# A minibinder against a proline-rich loop of a SnoaL-like protein

The most distinctive residue of the site was a proline, set between a histidine and a glycine in an exposed loop. With a rigid ring and no backbone NH to donate, it offered mainly a small nonpolar surface. It belonged to the target, a SnoaL-like domain-containing protein from Actinomycetes.

Target sequence: MNSDKLVNEWATAYNDQDFDRFGDLYTDDTTYECRPFGLAFTGRDAFVRHLQEYAGAVPDRKFTIKRIIADGDAIAVEFGFAGTSSGVHPGLPPAGEPVTVSFCSVLQLRGDRIASQTDYLGGQ

Starting binder, 87 residues: MSKEEKLKEKKKEAIKYLHEAWRELMKGEDLDPDAVDEYLSKAEKIFEEIEKEDDDEESNQYTRSVINFYRYAAKNGGLRDYFESDN

This is the structural model for those sequences.
């Protein structure tokens, strides 16, 4: 599977809230980290559950791919996240406030699956 | 009120303090870091009580990450750069 296909399936599965399909893109022992947030998970199930809960708290959320850069088993994806906070999750603003953020995700593959992901929350 | 309902109400109260911190962090140059620290300390105290009765380690870790990030943001220009559109 080439990098463009993997990243498009990654974004499509997340936007469709198909977290079984999304999780299948990862190895069982995936590691995750988000900076500067300091959030980290070991294991696919913990990470996917977190994303599923976050997505539910921003029900109109949309990831939009801006740029994909790939070299061998490493992929960097620049994308935007946009939606409206429901106000029920600790890391989200009050209900009704916009959530418009930029990310860069660095994905390290093992075979055809993501084994490590580091997200960088972009400032202006 | 059941134990689960009491925990839910505690979480709502703690989240209200996180929202007060968020509002302060969105003020830009008018941001008051001492006010943020006070709000975060109140939220943190409530979450410590929740953690004693709720063994959801993933949720507890996420909450600690939010508080740590808001403390970092208070010393580093707030949250406007992360939550405003067009940037």

All structures and effects described here came from computation, and none was measured by experiment.

That proline, P90, lay in the target loop running from G87 to P94. The binder met this loop with I15, L18, H19 and W22 of helix 1. Its helix 3 stretched from the target's R49 across L39 and F37, while its helix 4 lay near V101 and the target's C-terminal residues, L121 to Q124. Each step edited the incumbent, the best binder so far, and was judged against it.

## Helix 1 and the proline loop

Step 1 made H19F+S65L, and the predicted result was a large loss of binding. The binder's H19 had rested on the target's G87, P93 and P94 and hydrogen-bonded to the L92 backbone, while S65 had touched the target's F37 and L39. The variant could not be placed reliably. Phenylalanine cannot make that hydrogen bond, a plausible cause, although the paired edits left the matter open.

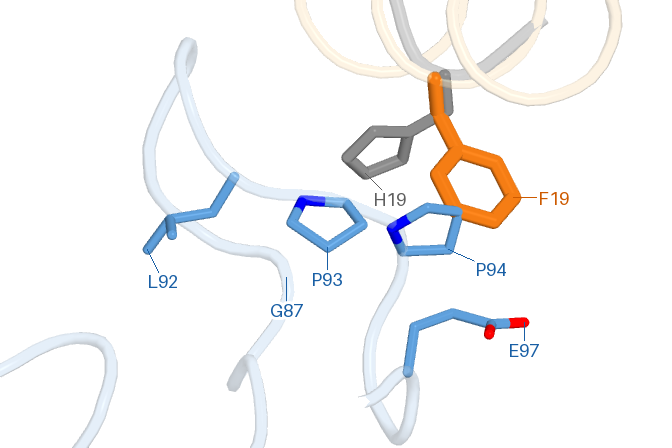
H19F, overlaid on the earlier design's pose near target G87, L92, P93 and P94, with the old side chain gray, the new one orange and target residues blue. Here and below, any dashes link polar atoms that lie close in one sampled model; only those that persist from model to model count as bonds in the text.

In step 2, I15W looked like a step backward in predicted binding. Isoleucine had lain against the target's P90, and tryptophan kept that contact while reaching V88 as well. The added contact did not explain the loss; perhaps the indole was too bulky to sit comfortably beside the loop.

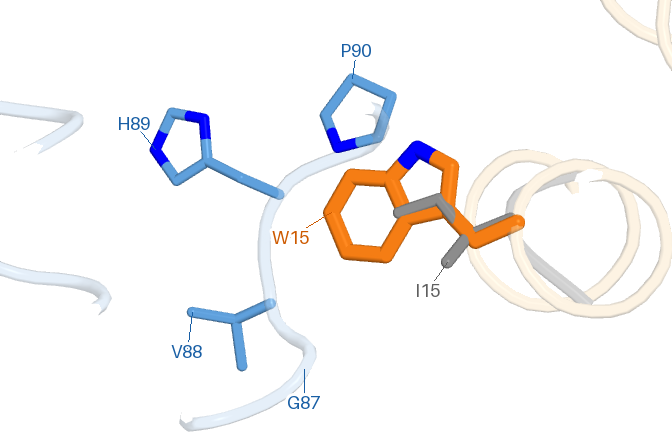
I15W beside target G87, V88, H89 and P90.

For H19N+S65L, in step 3, computed binding strength shrank sharply. Again no dependable pose emerged. Asparagine can hydrogen-bond, but it is shorter than histidine and has no ring to lay against the target's P93 and P94. Since S65L was present again, these steps alone could not tell which position was responsible.

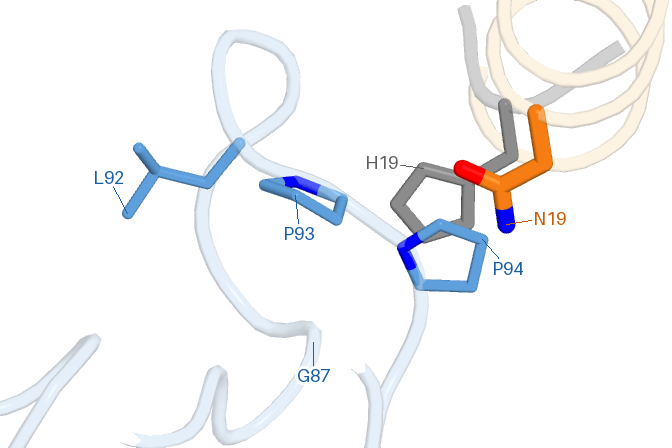
H19N with target G87, L92, P93 and P94.

## The aromatic residues of helices 3 and 4

Step 4 introduced Y62L+F69M, and predicted affinity worsened. The binder's Y62 had spanned the site, touching the target's F37, L39 and H50 on one side and H89, P90 and G91 on the other. Leucine retained only H89. Methionine at 69 kept the target's F37 but let go of P36 and L121, and the binder's S65 also left F37. The flexible aliphatic chains apparently covered less than the rings had, though their separate costs were unknown.

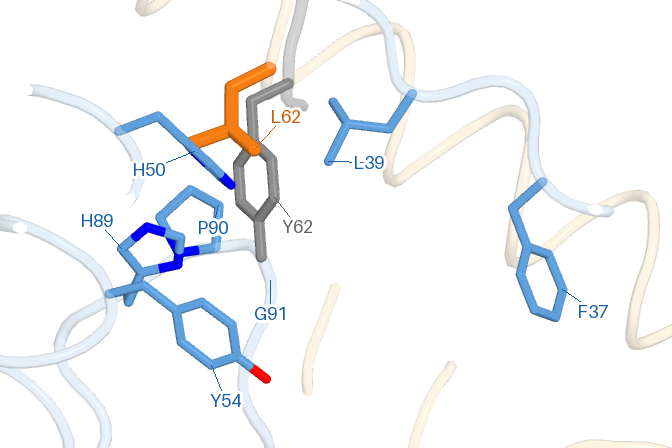
Y62L among target F37, L39, H50, H89, P90 and G91.

With F69V in place at step 5, the modelled binder engaged the target less well than the incumbent. Valine reached only F37 of the target's P36, F37 and L121. Elsewhere the binder's D56 gained a salt bridge to R49 and its Y82 met P36, but E58, S65 and Y82 each lost some packing. This single edit suggested that a short, branched side chain could not fill the space beside P36 and F37.

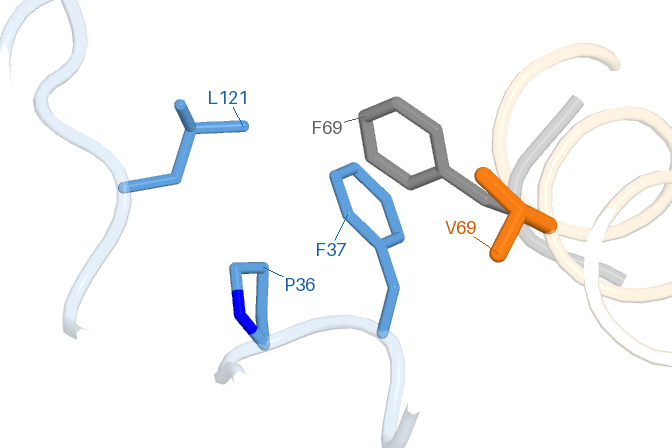
F69V facing target P36, F37 and L121.

The F83Y edit of step 6 brought no real change in predicted binding. Either ring lay on the target's V101, and the binder's F47 picked up a contact with P90. The extra hydroxyl seemed to be tolerated without being useful, and the incumbent kept phenylalanine.

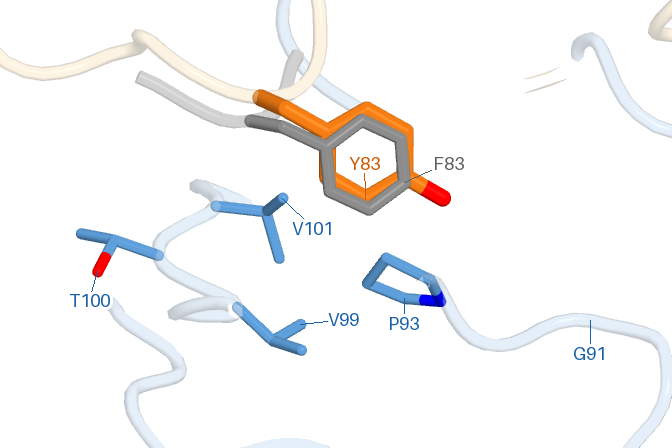
F83Y near target P93, V99, T100 and V101.

Step 7, F69L+Y70L+Y82V, looked like a long step backward for computed binding. The binder's F69 had covered the target's P36, F37 and L121, Y70 had grazed G91, and Y82 had lain along L121 to G123. With all these rings exchanged for smaller aliphatic groups, no trustworthy complex remained. Lost packing surface was a likely cause, but no single edit could be blamed.

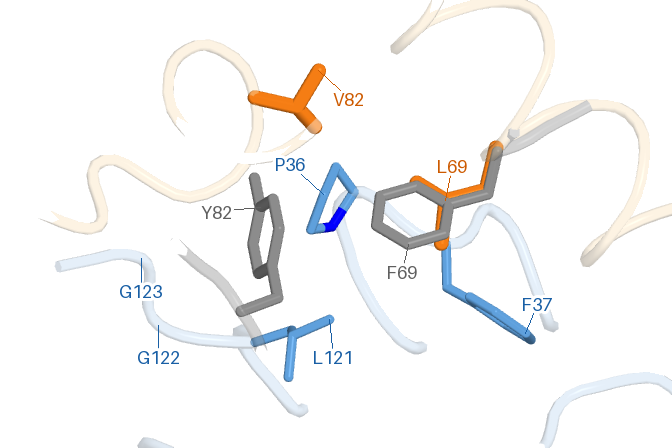
Y82V and F69L, overlaid on the earlier design's pose, with target P36, F37 and L121 to G123.

For Y70V+N87Y, in step 8, predicted binding strength fell steeply. The position of the binder became uncertain, although Y70 had only brushed the target's G91 and the binder's terminal N87 had held no lasting contact. Such sparse contacts did not account for the result. Valine is a poor helix former and might have unsettled helix 3.

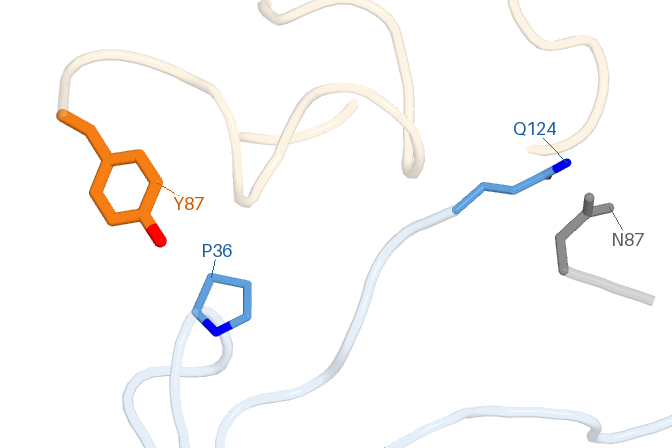
N87Y, overlaid on the earlier design's pose, near target P36 and Q124.

## The flanks at P90 and R49

Step 9 made L18V, and predicted affinity improved. Valine sat on the target's P90 as leucine had, and the only other change was that the binder's F69 lost touch with L121. The contacts offered no clear explanation, though a shorter side chain may have let helix 1 settle more easily against the loop. The L18V design became the incumbent.

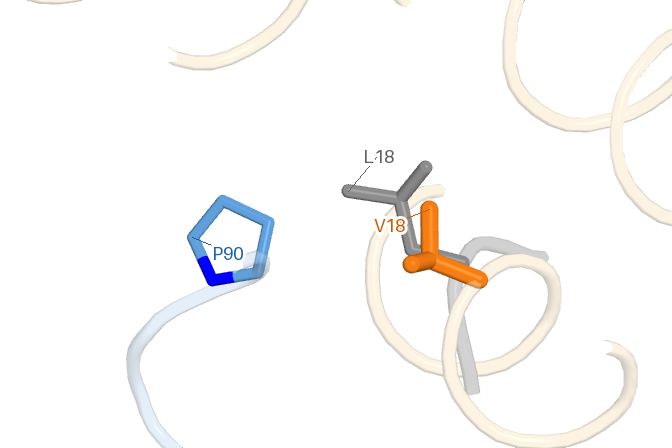
L18V against target P90.

With E58Q in place at step 10, the target was engaged about as well as before in the model. Glutamate had packed against the target's F41 and A46 and formed a salt bridge with R49. Glutamine kept the packing and hydrogen-bonded to the A46 backbone, while the binder's D56 took over the pairing with R49. The exchange apparently balanced out, and the edit was not retained at this point.

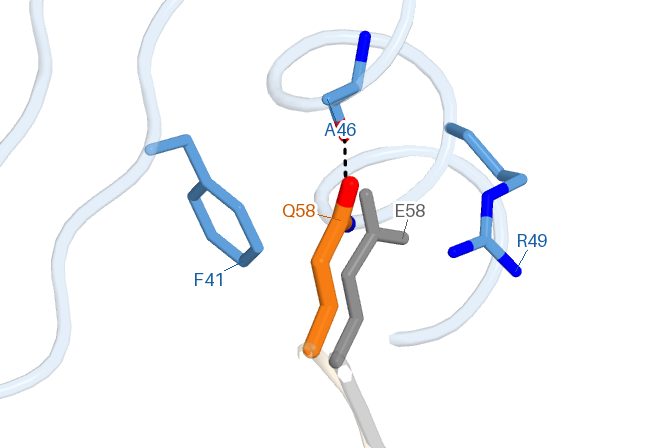
E58Q with target F41, A46 and R49.

Taking on R23A+E58D+F69Y in step 11 led to a predicted loss of binding. Alanine gave up the binder R23's contact with the target's P94 and its salt bridge to E97. The shorter aspartate at 58 still paired with R49 and touched F41, but no longer reached A46. Tyrosine at 69 preserved the contacts with P36 and F37. Farther away, the binder's D81 lost its packing and backbone hydrogen bond with Q124, and Y82 left G123. Any of these changes could have contributed.

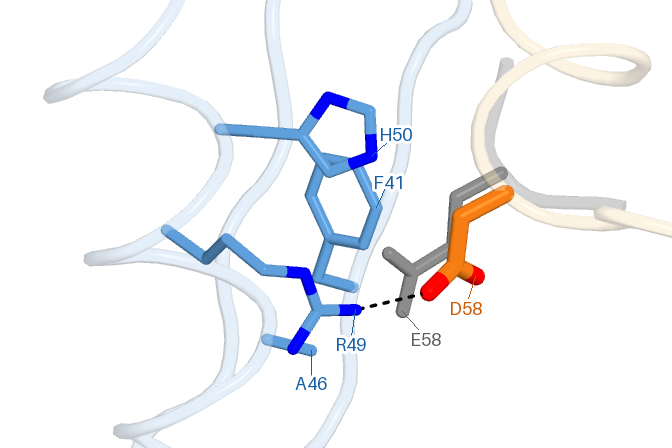
E58D beside target F41, A46, R49 and H50.

## Across the loop and the nonpolar patch

In step 12, V18K+H19W+F83L looked like a severe setback for predicted binding. No convincing pose was found. Lysine brought charge to a position facing the target's P90, tryptophan replaced the histidine bonded to the L92 backbone, and leucine removed the ring lying on P93 and V101. Each was a plausible liability, and none was tested alone.

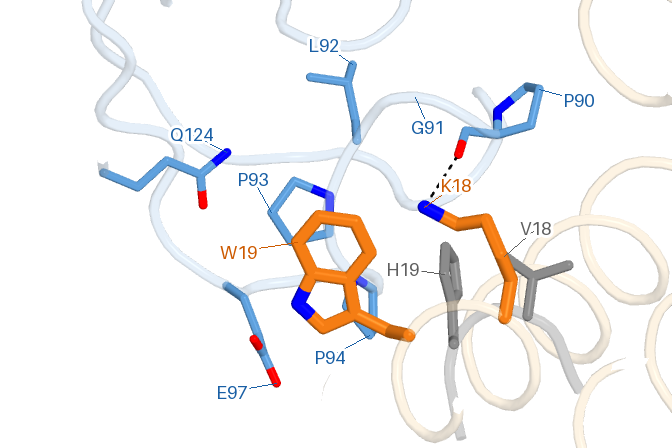
H19W and V18K near target P90 to P94 and E97.

For Y82F+F83H, in step 13, modelled binding strength shrank. Without its hydroxyl, the binder's residue 82 kept the target's L121 but lost G122 and G123. The more polar histidine at 83 left P93 and V101 and only skimmed T100. The binder's D81 also parted from Q124, and S65 from F37. Together the edits seemed to loosen helix 4 from the target.

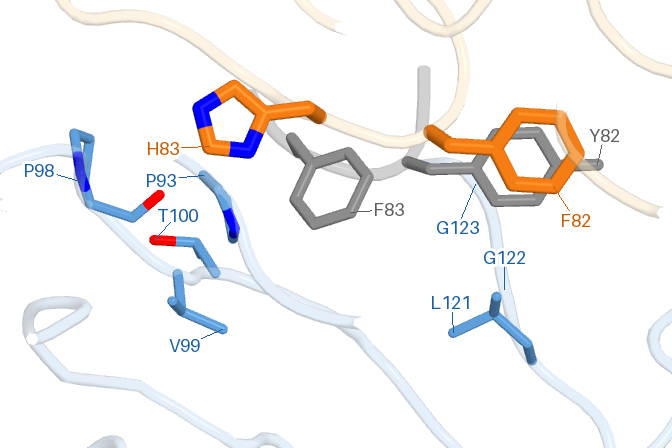
Y82F and F83H with target P93, T100 and L121 to G123.

Step 14 combined E58Q+S65L+Y70W, and predicted affinity improved. Glutamine again bonded to the target's A46 backbone as the binder's D56 paired with R49. Leucine at 65 covered the target's F37, G38 and L39, where the incumbent's serine had reached only F37. Tryptophan at 70 settled on G91, whose lack of a side chain lets a ring approach closely; tyrosine had merely brushed P90. The binder's Y62 and V66 also gained contact with F37.

Since E58Q alone had been neutral, the gain probably involved the larger nonpolar side chains, singly or in combination. All three edits were carried forward. That S65L was acceptable here also pointed to the H19 replacements as the trouble in steps 1 and 3.

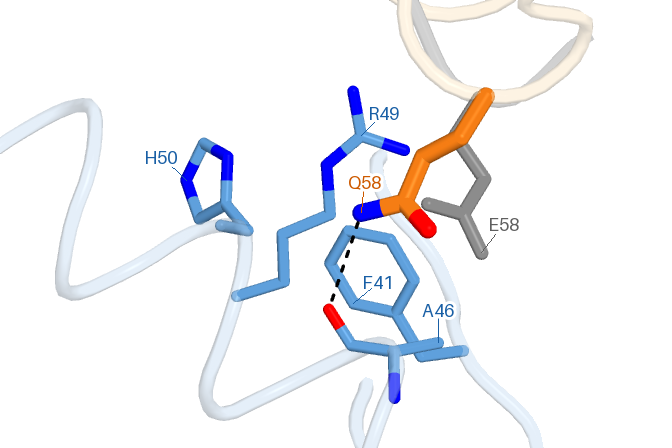
E58Q among target F41, A46, R49 and H50.

## The periphery and the target's C-terminus

With T63L+L65A+S85Q in place at step 15, computed binding matched that of the incumbent. Leucine at 63 rested on the target's P90, which threonine had only grazed. Alanine at 65 kept just a faint touch on F37 and L39, and the binder's Y62 lost F37. Glutamine at 85 skimmed T100 to S102 and G122 to Q124, where serine had brushed only T100. The binder's V18, R23 and Q58 gained contacts with P90, E97 and R49, respectively. Gains and losses may have cancelled, and the incumbent stayed.

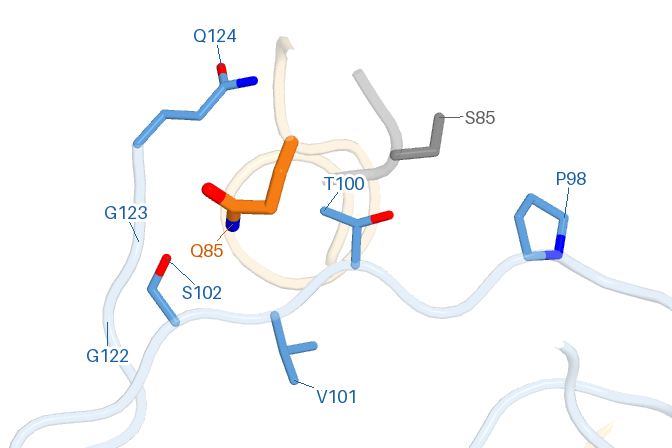
S85Q near target T100 to S102 and G122 to Q124.

Giving the binder E84K in step 16 left predicted binding essentially unchanged. Both side chains made only glancing contact with the target's T100, although the binder's Q58 gained packing on R49. Indifference to a charge reversal suggested a position exposed mostly to solvent. The edit was dropped.

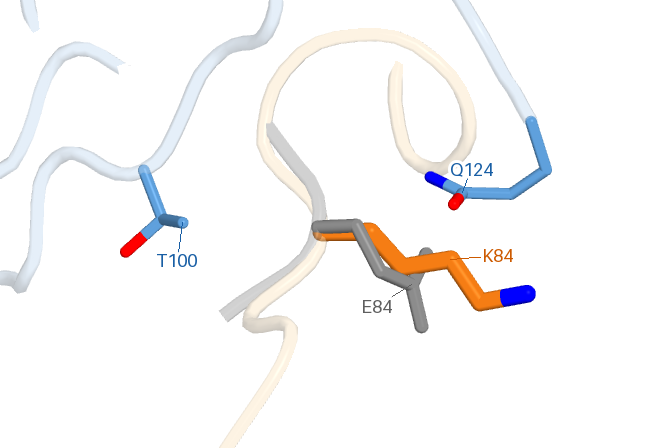
E84K with target T100 and Q124.

The D81N variant of step 17 looked like a wash in the predictions. Aspartate had lightly touched the target's G122 to Q124, and asparagine lay more firmly on Q124. Removing a negative charge near this probably mobile chain end seemed to matter little, and the incumbent was unchanged.

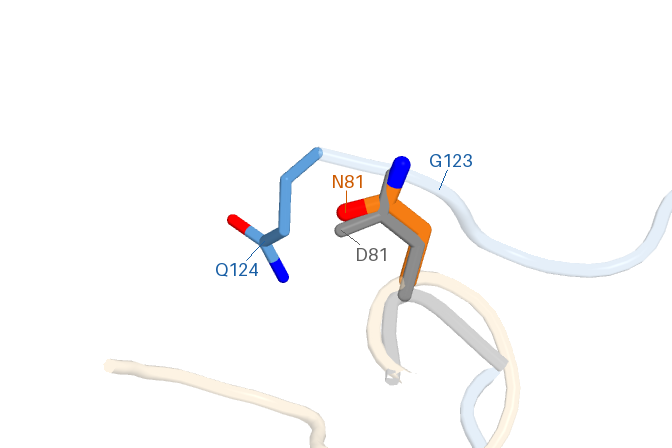
D81N beside target G123 and Q124.

For H19D+E84H+S85V, in step 18, expected binding strength dropped sharply. Aspartate at 19 retained only the target's P94, losing G87, P93 and the hydrogen bond to L92. Histidine at 84 packed on T100, and valine at 85 traded a faint contact with T100 for one with Q124. The binder shifted, pulling its Q58 off A46 and its Y62 off L39 and G91. Because other edits at 84 and 85 had been tolerated, H19D was the likeliest cause, though it was not isolated.

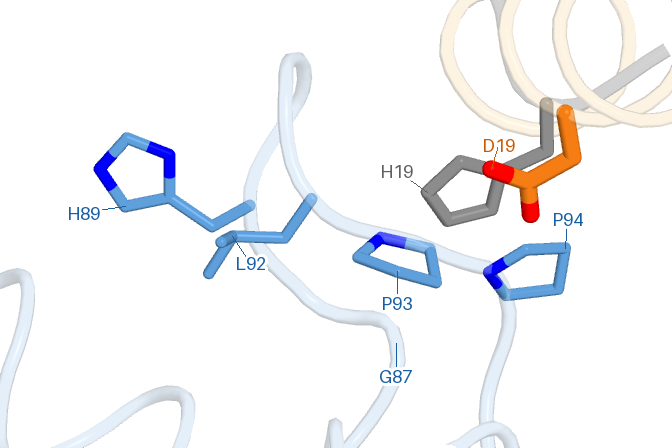
H19D against target G87, H89, L92, P93 and P94.

Step 19 made A14T+D81N, and predicted affinity improved. Neither alanine nor threonine at binder position 14 held a lasting contact with the target, and asparagine at 81 brushed G122 to Q124 just as aspartate had. D81N alone had been neutral, which implicated A14T or the pair, but the contacts did not reveal how. Both edits were kept.

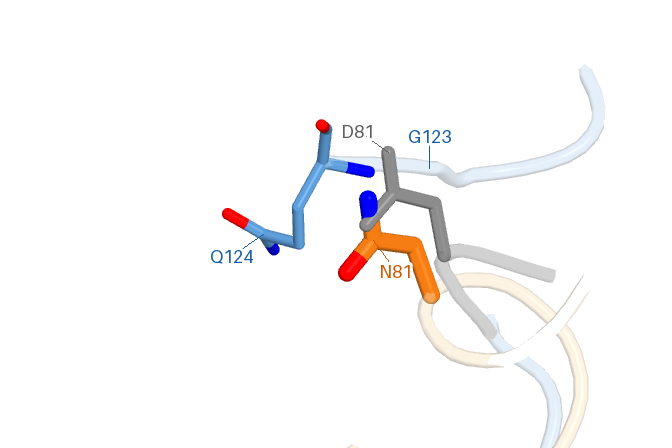
D81N near target G123 and Q124.

## The interface as a whole

The best design overall carried A14T+L18V+E58Q+S65L+Y70W+D81N. Its predicted binding was far better than that of the starting design, and its interface was modelled with confidence.

Final binder: MSKEEKLKEKKKETIKYVHEAWRELMKGEDLDPDAVDEYLSKAEKIFEEIEKEDDDEQSNQYTRLVINFWRYAAKNGGLRNYFESDN

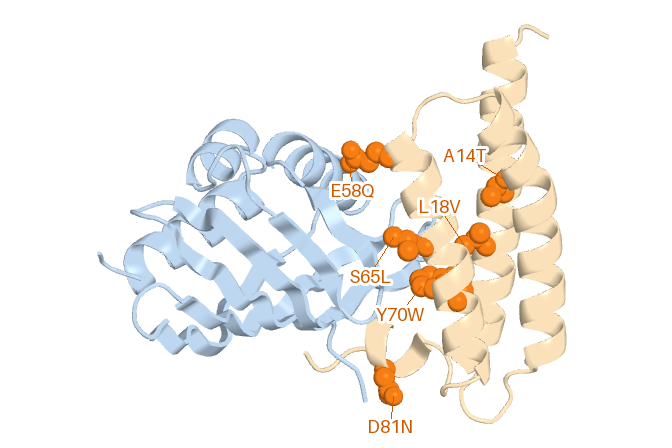
The whole final complex, with the target pale blue, the binder pale orange and the side chains that differ from the start as orange spheres.

At the target's proline loop, the predictions favored histidine at binder position 19, able both to pack on P93 and P94 and to hydrogen-bond to the L92 backbone. Every variant that replaced it fared far worse, though each carried other edits too. Around the target's P90 they favored compact nonpolar side chains, isoleucine over tryptophan at 15 and valine over leucine at 18.

Across the target's P36 to L39 and on to G91, the favored designs presented a broad nonpolar face on helix 3: Y62 spanning the site, F69 on P36 and F37, and L65 and W70, which arrived together. Near the target's R49, glutamate or glutamine served at 58, with the binder's D56 supplying the salt bridge when glutamine was present. On helix 4, the predictions favored keeping Y82 against the target's L121 and a phenylalanine or tyrosine at 83 against V101, whereas charge at 81 or 84 made little difference on its own.

The changes to avoid, as far as the predictions showed, were replacing H19, adding bulk at 15, and trading the aromatic rings of helices 3 and 4 for smaller side chains.